# A minibinder against a Bacillota 2'-5' RNA ligase

The target is a 2'-5' RNA ligase from Bacillota, possibly a single domain of it: MRDKFLCVMAQFDKETEEKLGRIYKQLLEAGFVGNQTPNLPYHITLGTFELEKENELKELLKKVASNTSKIQVTFNHIGLFGMEVLFAAPSVSHELLNIQENFNSSYANDLTWAPHATIIIDKPEVIQKAIPIVAQNFSSFSGYIESISLYEFWPTRFIVEEKLIH

The starting design is a 66-residue minibinder: RYRKFIVYISKDEDGNFKLTFRFWYESDDGNDDYYLDDFVVYFDSDSPFDLVDVIAYFRRELELER

Structure prediction before any mutation:
Amino acid sequence: MRDKFLCVMAQFDKETEEKLGRIYKQLLEAGFVGNQTPNLPYHITLGTFELEKENELKELLKKVASNTSKIQVTFNHIGLFGMEVLFAAPSVSHELLNIQENFNSSYANDLTWAPHATIIIDKPEVIQKAIPIVAQNFSSFSGYIESISLYEFWPTRFIVEEKLIH
Amino acid sequence: RYRKFIVYISKDEDGNFKLTFRFWYESDDGNDDYYLDDFVVYFDSDSPFDLVDVIAYFRRELELER
Repeated sequence: MRDKFLCVMAQFDKETEEKLGRIYKQLLEAGFVGNQTPNLPYHITLGTFELEKENELKELLKKVASNTSKIQVTFNHIGLFGMEVLFAAPSVSHELLNIQENFNSSYANDLTWAPHATIIIDKPEVIQKAIPIVAQNFSSFSGYIESISLYEFWPTRFIVEEKLIH
Repeated sequence: RYRKFIVYISKDEDGNFKLTFRFWYESDDGNDDYYLDDFVVYFDSDSPFDLVDVIAYFRRELELER
């Protein structure tokens, strides 16, 4: 049985979702499907937590969202974790770091936070073939984080979404 | 001892590819010191296929050291 956990996510407005989705669509049209979680919106993970924190996190998301304006993000890199995860990487800004800090207290076992929006997950041999397709068509683009959400894994369960202000 | 790495792919002002490798190492002397190190590979090409051989080389080298 997989260990269950909670995940706090930054989610994007519709236009940003579509831009990220176009990257994946290029891969899909070339025959790359991937093993990423189905039916999950594109997101940047802000933190992961033990299940006991659910009620605490619901209150925290509400508080943070009510005090945080929408955050502009610029995706200017394609990134790879271990040749298994291909992602779009945003420039790190003060606003992005500031919202993540609210969720850092239970996120103690990582030396640095590397913000990323996963596009596709697959075996290294497959990801290696996907790189030229994504890289050839890549150009920098901007978007907005407009909400934060809480999910449980595994299996995936949506818990709450809180809209940022303005 | 052991390494993790991230590869970032971008284009420079002229449209040529740039790879940024970020890795860190665990100390062998029993301390849990982690070092984050970056280095950059510049290409004089906008061909995405030039990237693949370089990235594959670094993946193989890191896996052999694990």

The site centers on a target strand running from Asn76 to Gly82, with Phe87 and Ala89 alongside. It also includes a helical stretch from Gln128 to Asn137, Met83 just beyond the strand, and a loop around Asn109 to Thr112.

The binder's first strand pairs with the target strand, Val7 and Ile9 forming backbone hydrogen bonds with target Leu80 and Ile78. The binder's helix lies against target Met83 and the helical stretch. All structures and outcomes here are computed by a model, with nothing measured. Each variant is built on the current lead, initially the starting design, and compared with it.

## The binder's helix and loops

With Tyr34Val/Leu51Met/Glu65Ser, the model finds binding about as likely as before. In the binder's helix, Met51 grazes target Ile131 and Ala135 just as leucine does, and position 65 stays out of the interface. Binder loop residue 34 gains only a faint touch on target Thr112. The starting design remains the lead.

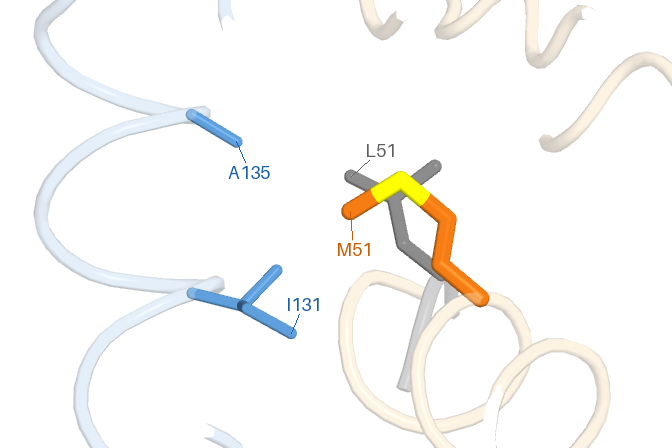
Leu51Met beside target Ile131 and Ala135, with the old side chain gray, the new one orange and target residues blue. Dashes in these pictures mark polar contacts in a single prediction; some don't hold up in repeat predictions, and the text doesn't count them.

Asn31Thr also leaves the predicted likelihood of binding essentially unchanged, and is not kept. Neither side chain at this binder loop position makes a lasting contact with the target.

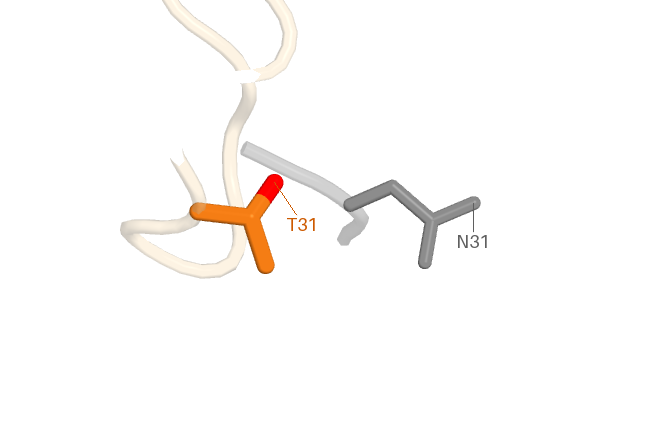
Asn31Thr, with the old binder overlaid on the new pose and no target residue near enough to draw.

Pro48Ile is far more likely to bind, by the model, and becomes the current lead. Both residues rest against target Pro132 and Gln136 from the binder's helix. Isoleucine offers a larger hydrophobic side chain and frees the backbone from proline's ring, which may let the helix seat better. Binder Lys11 now hydrogen-bonds to the backbone of target Ala135, Gln136 and Phe138, although binder Ile9 loses its side-chain packing with target Ile78.

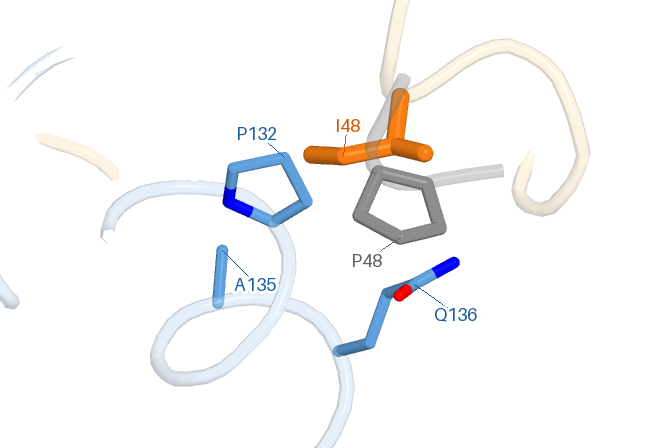
Pro48Ile with target Pro132, Ala135 and Gln136.

## The strand pairing and the surfaces around it

The model rates Phe5Trp/Gly30Asn/Arg59Phe less likely to bind, so it is set aside. On the binder's first strand, Trp5 trades phenylalanine's contact with target Met83 for packing and a backbone hydrogen bond at target Gly82. Binder Phe59 keeps arginine's helix contacts with target Met83 and Pro124, and loop position 30 stays clear. Binder Lys11 loses its bonds to target Ala135 and Phe138, which may outweigh the added strand pairing.

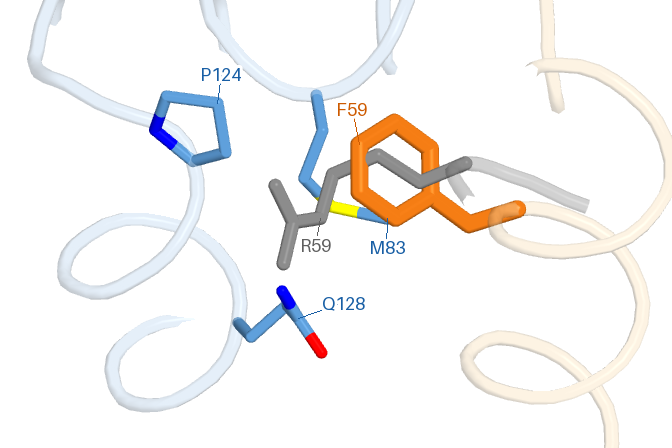
Arg59Phe with target Met83, Pro124 and Gln128.

Phe5Val/Asp33Leu/Leu51Glu is far less likely to bind in the prediction, and is dropped. The model cannot place this binder reliably, so there are no new contacts to interpret. Valine shortens the side chain that meets target Met83, glutamate puts a charge near hydrophobic target Ile131, and leucine makes a binder loop position greasy. Any of these could contribute.

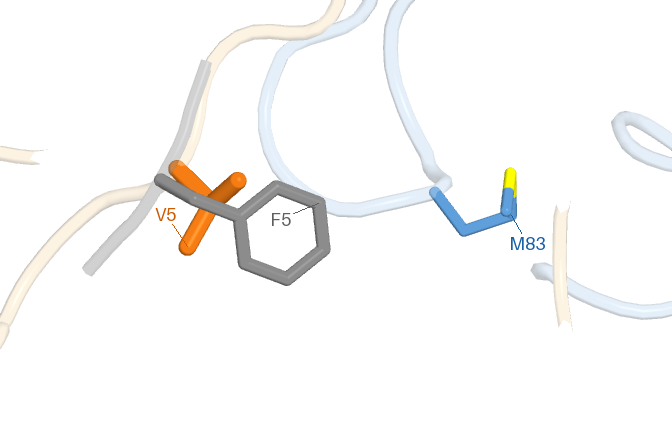
Phe5Val beside target Met83.

For Phe17His/Asp33Glu, predicted binding is again far less likely, and the lead stands. No dependable pose emerges. Phe17, on the binder's second strand, covers target Ala135 and Gln136 in the lead, and the smaller, more polar histidine may do that poorly. Binder Asp33 has no stable target contact in the lead, but it changes in both variants that lack a pose, so it cannot be dismissed.

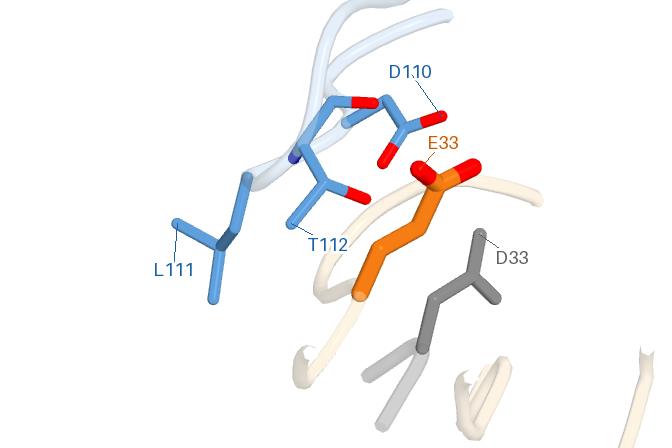
Asp33Glu, with the variant overlaid on the earlier pose, near target Asp110, Leu111 and Thr112.

Arg59Lys makes no appreciable difference to the modelled chance of binding and is not carried forward. Lysine lies against target Met83 and Pro124 as arginine does, suggesting that either long side chain can supply this contact.

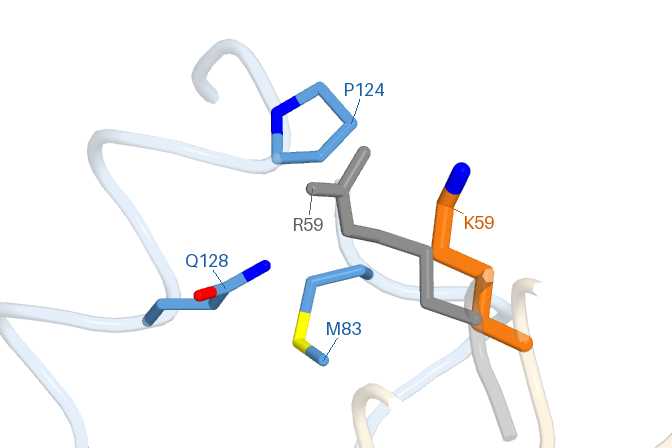
Arg59Lys with target Met83, Pro124 and Gln128.

Phe5Leu/Glu26Arg/Arg59Tyr is more likely to bind, according to the model, and takes over as the current lead. Binder Tyr59 leaves target Pro124, lies against Gly82 and Met83, and hydrogen-bonds to the Gly82 backbone. A ring tipped with a hydroxyl plausibly suits this mix of hydrophobic surface and exposed backbone, and the earlier Phe59 makes no such bond.

Binder Leu5 gives up target Met83 and only brushes Leu80 and Gly82. Binder Arg26, in a loop, makes no persistent contact, while binder Trp24 now meets target Thr112. The gain cannot be assigned to any one substitution.

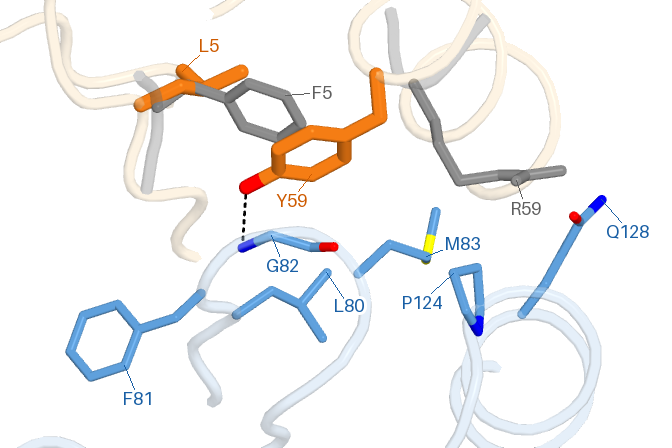
Arg59Tyr and Phe5Leu with target Leu80, Phe81, Gly82, Met83, Pro124 and Gln128.

## The target's Leu111 loop and helical stretch

Asn31Thr/Arg66Asn raises the modelled likelihood of binding, and both substitutions enter the current lead. Binder Thr31 now lightly touches target Leu111, while the binder's last residue stays out of contact. The larger changes are indirect: binder Arg26 hydrogen-bonds to the backbone of target Asn109, the backbone of binder Asp33 bonds to target Thr112, and binder Tyr59 reaches target Leu80. Asn31Thr alone is neutral on the starting design, so the gain may depend on the newer background, on Arg66Asn, or on both.

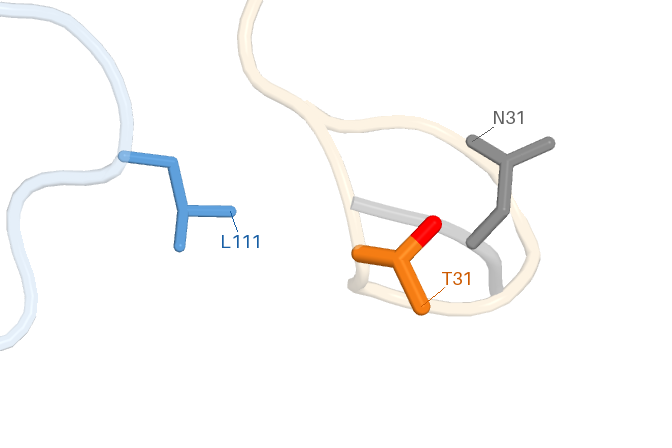
Asn31Thr near target Leu111, with the old binder overlaid on the new pose.

Tried alone, Leu51Met is about as likely to bind as the lead, by the model, and is not adopted. Methionine adds a glancing contact with target Ala135 to leucine's with Ile131. This binder position appears to accept either hydrophobic side chain.

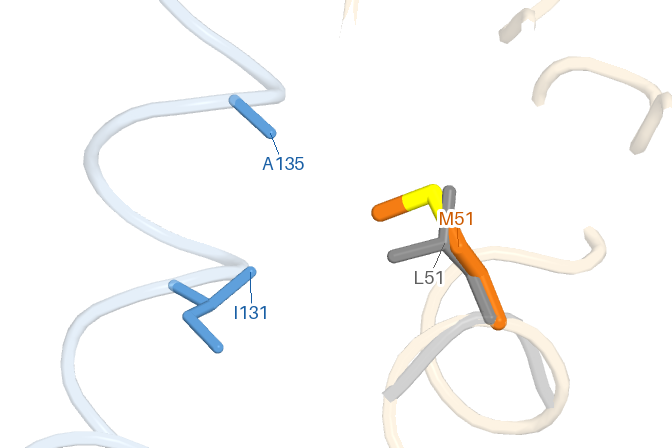
Leu51Met beside target Ile131 and Ala135.

The model judges Ser10Leu/Thr31Met/Val52Tyr far less likely to bind, and the lead is retained. Binder Val52 sits against target Gln128, Ile131 and Pro132, whereas the much larger tyrosine leaves Pro132 and extends to Met83 and Pro124. Binder Leu10 adds target Asn76 to serine's contact with His77, and binder Met31 loses touch with target Leu111.

The salt bridge from binder Lys4 to target Asp110 disappears, along with binder Arg26's hold on the same loop. The added bulk may shift the binder, gaining local contacts at the expense of distant ones.

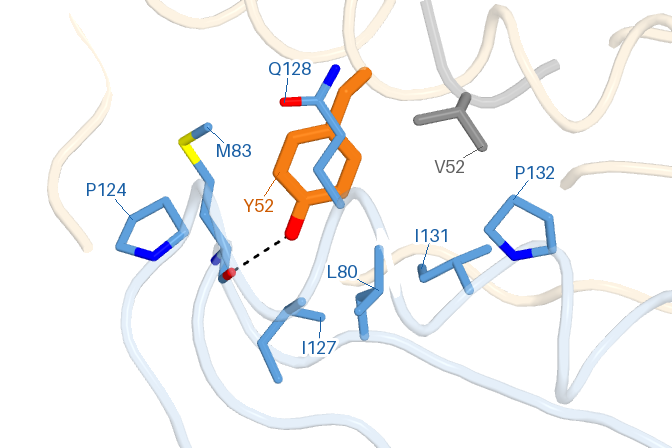
Val52Tyr among target Met83, Pro124, Gln128, Ile131 and Pro132.

## The face of the target sheet and its surroundings

Tyr8Met/Lys11Tyr/Thr31Leu comes out less likely to bind in the model and is discarded. On the binder's first strand, Tyr8 spans target His77, Phe87 and Ala89, but methionine keeps only His77. A broad ring probably covers this face better. Binder Tyr11 lies against target Phe138 and bonds to the Ala135 backbone, giving up lysine's bonds to Gln136 and Phe138. Binder Leu31 no longer reaches target Leu111. These losses come together, so their shares are unknown.

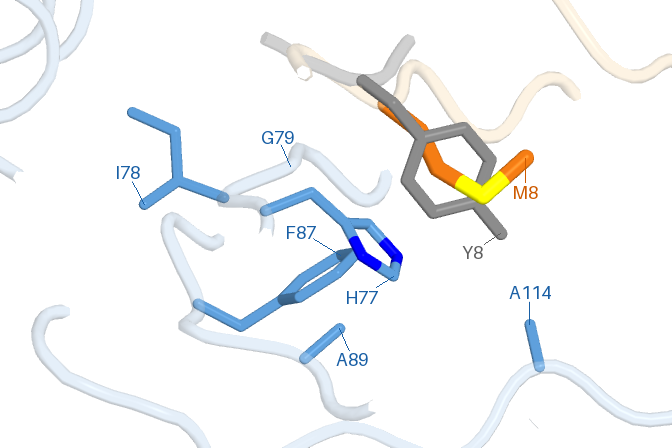
Tyr8Met with target His77, Phe87 and Ala89.

Asp32Tyr leaves predicted binding about as likely as before, and the lead keeps its aspartate. Either residue in this binder loop only skims target Leu111. Hydrogen bonds from binder Arg26 and Asp33 to the target loop rearrange with no evident net benefit.

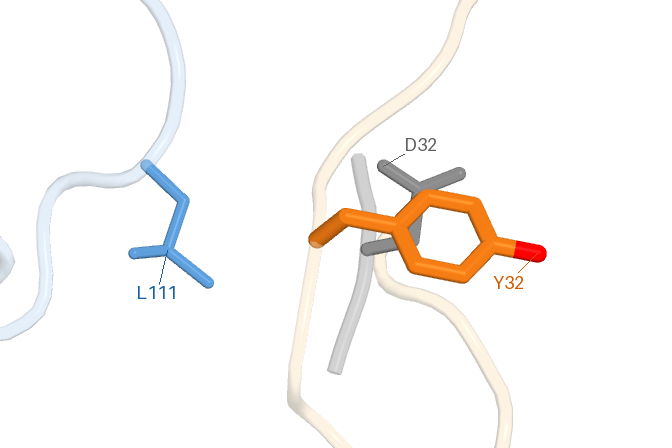
Asp32Tyr beside target Leu111.

## Around target Gln128 and Ile131

With Phe43Tyr/Ala56Lys, binding becomes far less likely by the model's estimate, and neither substitution is kept. Position 43, on the binder's third strand, stays away from the target. In the binder's helix, Ala56 just reaches target Met83 and Gln128, while lysine presses against Gln128 and hydrogen-bonds to it. Binder Arg26 meanwhile loses target Asn109 and Leu111. The contacts do not fully explain so large a drop.

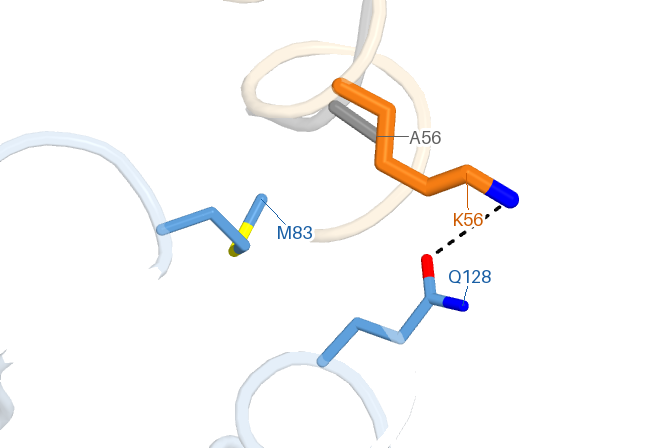
Ala56Lys with target Met83 and Gln128.

Ser10Ala/Val52Ala/Ile55Leu is likewise far less likely to bind, as modelled, and is passed over. Binder Ala10 still meets target His77, but the binder's helix loses packing: Ala52 misses target Gln128, and Leu55 only grazes target Leu80 and Met83, where isoleucine sits firmly. Binder Tyr59 also loses a hydrogen bond to the target Leu80 backbone. Binder Asp53 and Ala56 gain contacts with target Gln128, but these apparently cannot make up for a looser fit.

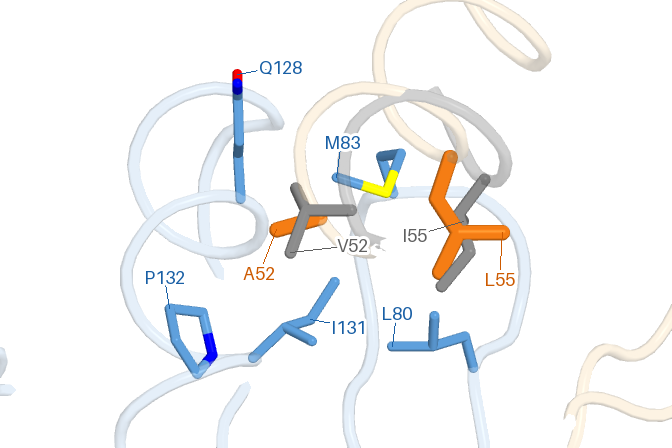
Val52Ala and Ile55Leu with target Leu80, Met83, Gln128, Ile131 and Pro132.

Arg26His/Leu51Lys/Ala56Ser lowers the predicted chance of binding, so the lead holds. The shorter binder His26 reaches neither target Asn109 nor Leu111, and binder Lys4 and Asp33 lose contacts with that loop too. Binder Lys51 gives up leucine's light touch on target Ile131. Binder Ser56 hydrogen-bonds to target Gln128, but as with Lys56, the bond comes with no overall gain.

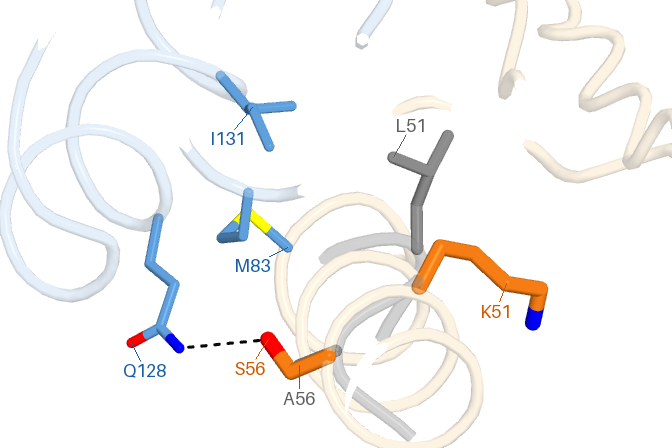
Ala56Ser and Leu51Lys with target Met83, Gln128 and Ile131.

By the model, Asp33Asn/Leu51Phe is less likely to bind, and it is not taken forward. Binder Asp33 lies near the like-charged target Asp110, so neutralizing it might seem helpful. Yet Asn33 only skirts the loop, losing firm contact with target Leu111 and the backbone bond to Thr112. Binder Lys4 and Arg26 also lose their polar links there, while binder Phe51 merely grazes target Ile131 and Ala135. Aspartate may help shape the binder's loop, though it is never changed alone.

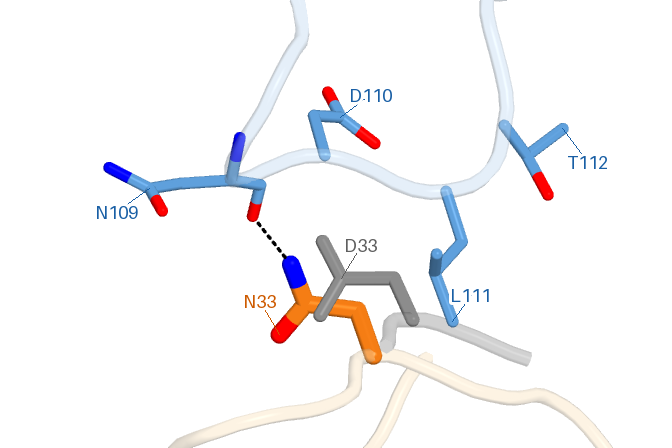
Asp33Asn with target Asn109, Asp110, Leu111 and Thr112.

## The resulting design

The best design overall carries Phe5Leu/Glu26Arg/Asn31Thr/Pro48Ile/Arg59Tyr/Arg66Asn. The model finds it far more likely to bind than the starting design and is confident in its interface.

Its sequence is: RYRKLIVYISKDEDGNFKLTFRFWYRSDDGTDDYYLDDFVVYFDSDSIFDLVDVIAYFYRELELEN

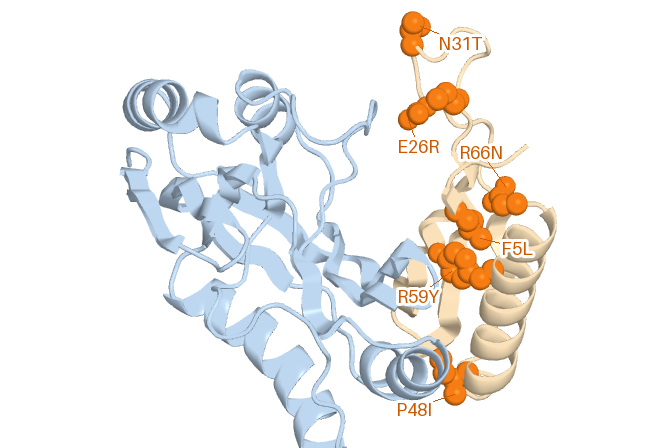
The whole final complex, with the target pale blue, the binder pale orange and side chains that differ from the start as orange spheres.

## What the predictions favor

The predictions favor a binder strand paired with target Ile78 and Leu80 through Ile9 and Val7. Along that strand, they favor an aromatic at position 8 over target His77, Phe87 and Ala89, and Lys11 reaching the target backbone at Gln136 and Phe138. Binder Phe17 covers target Ala135 and Gln136 nearby.

On the binder's helix, the clearest preference is isoleucine over proline at 48, against target Pro132 and Gln136, the only gain isolated to one substitution. Evidence from combined substitutions favors a mid-sized valine at 52, isoleucine at 55, alanine at 56, and tyrosine at 59 to bond with the target backbone at Leu80 and Gly82. Position 51 accepts leucine or methionine.

At the target's Asn109 to Thr112 loop, the favored arrangement has binder Lys4 paired with Asp110, a long Arg26 reaching Asn109, and Asp33 left in place despite its charge.

The changes to avoid, each seen only alongside others, are a much larger or smaller residue at binder position 52, a charge at 51, loss of the large rings at 8 and 17, and replacement of Asp33. An extra hydrogen bond to target Gln128 is not enough to improve predicted binding when contacts elsewhere are lost.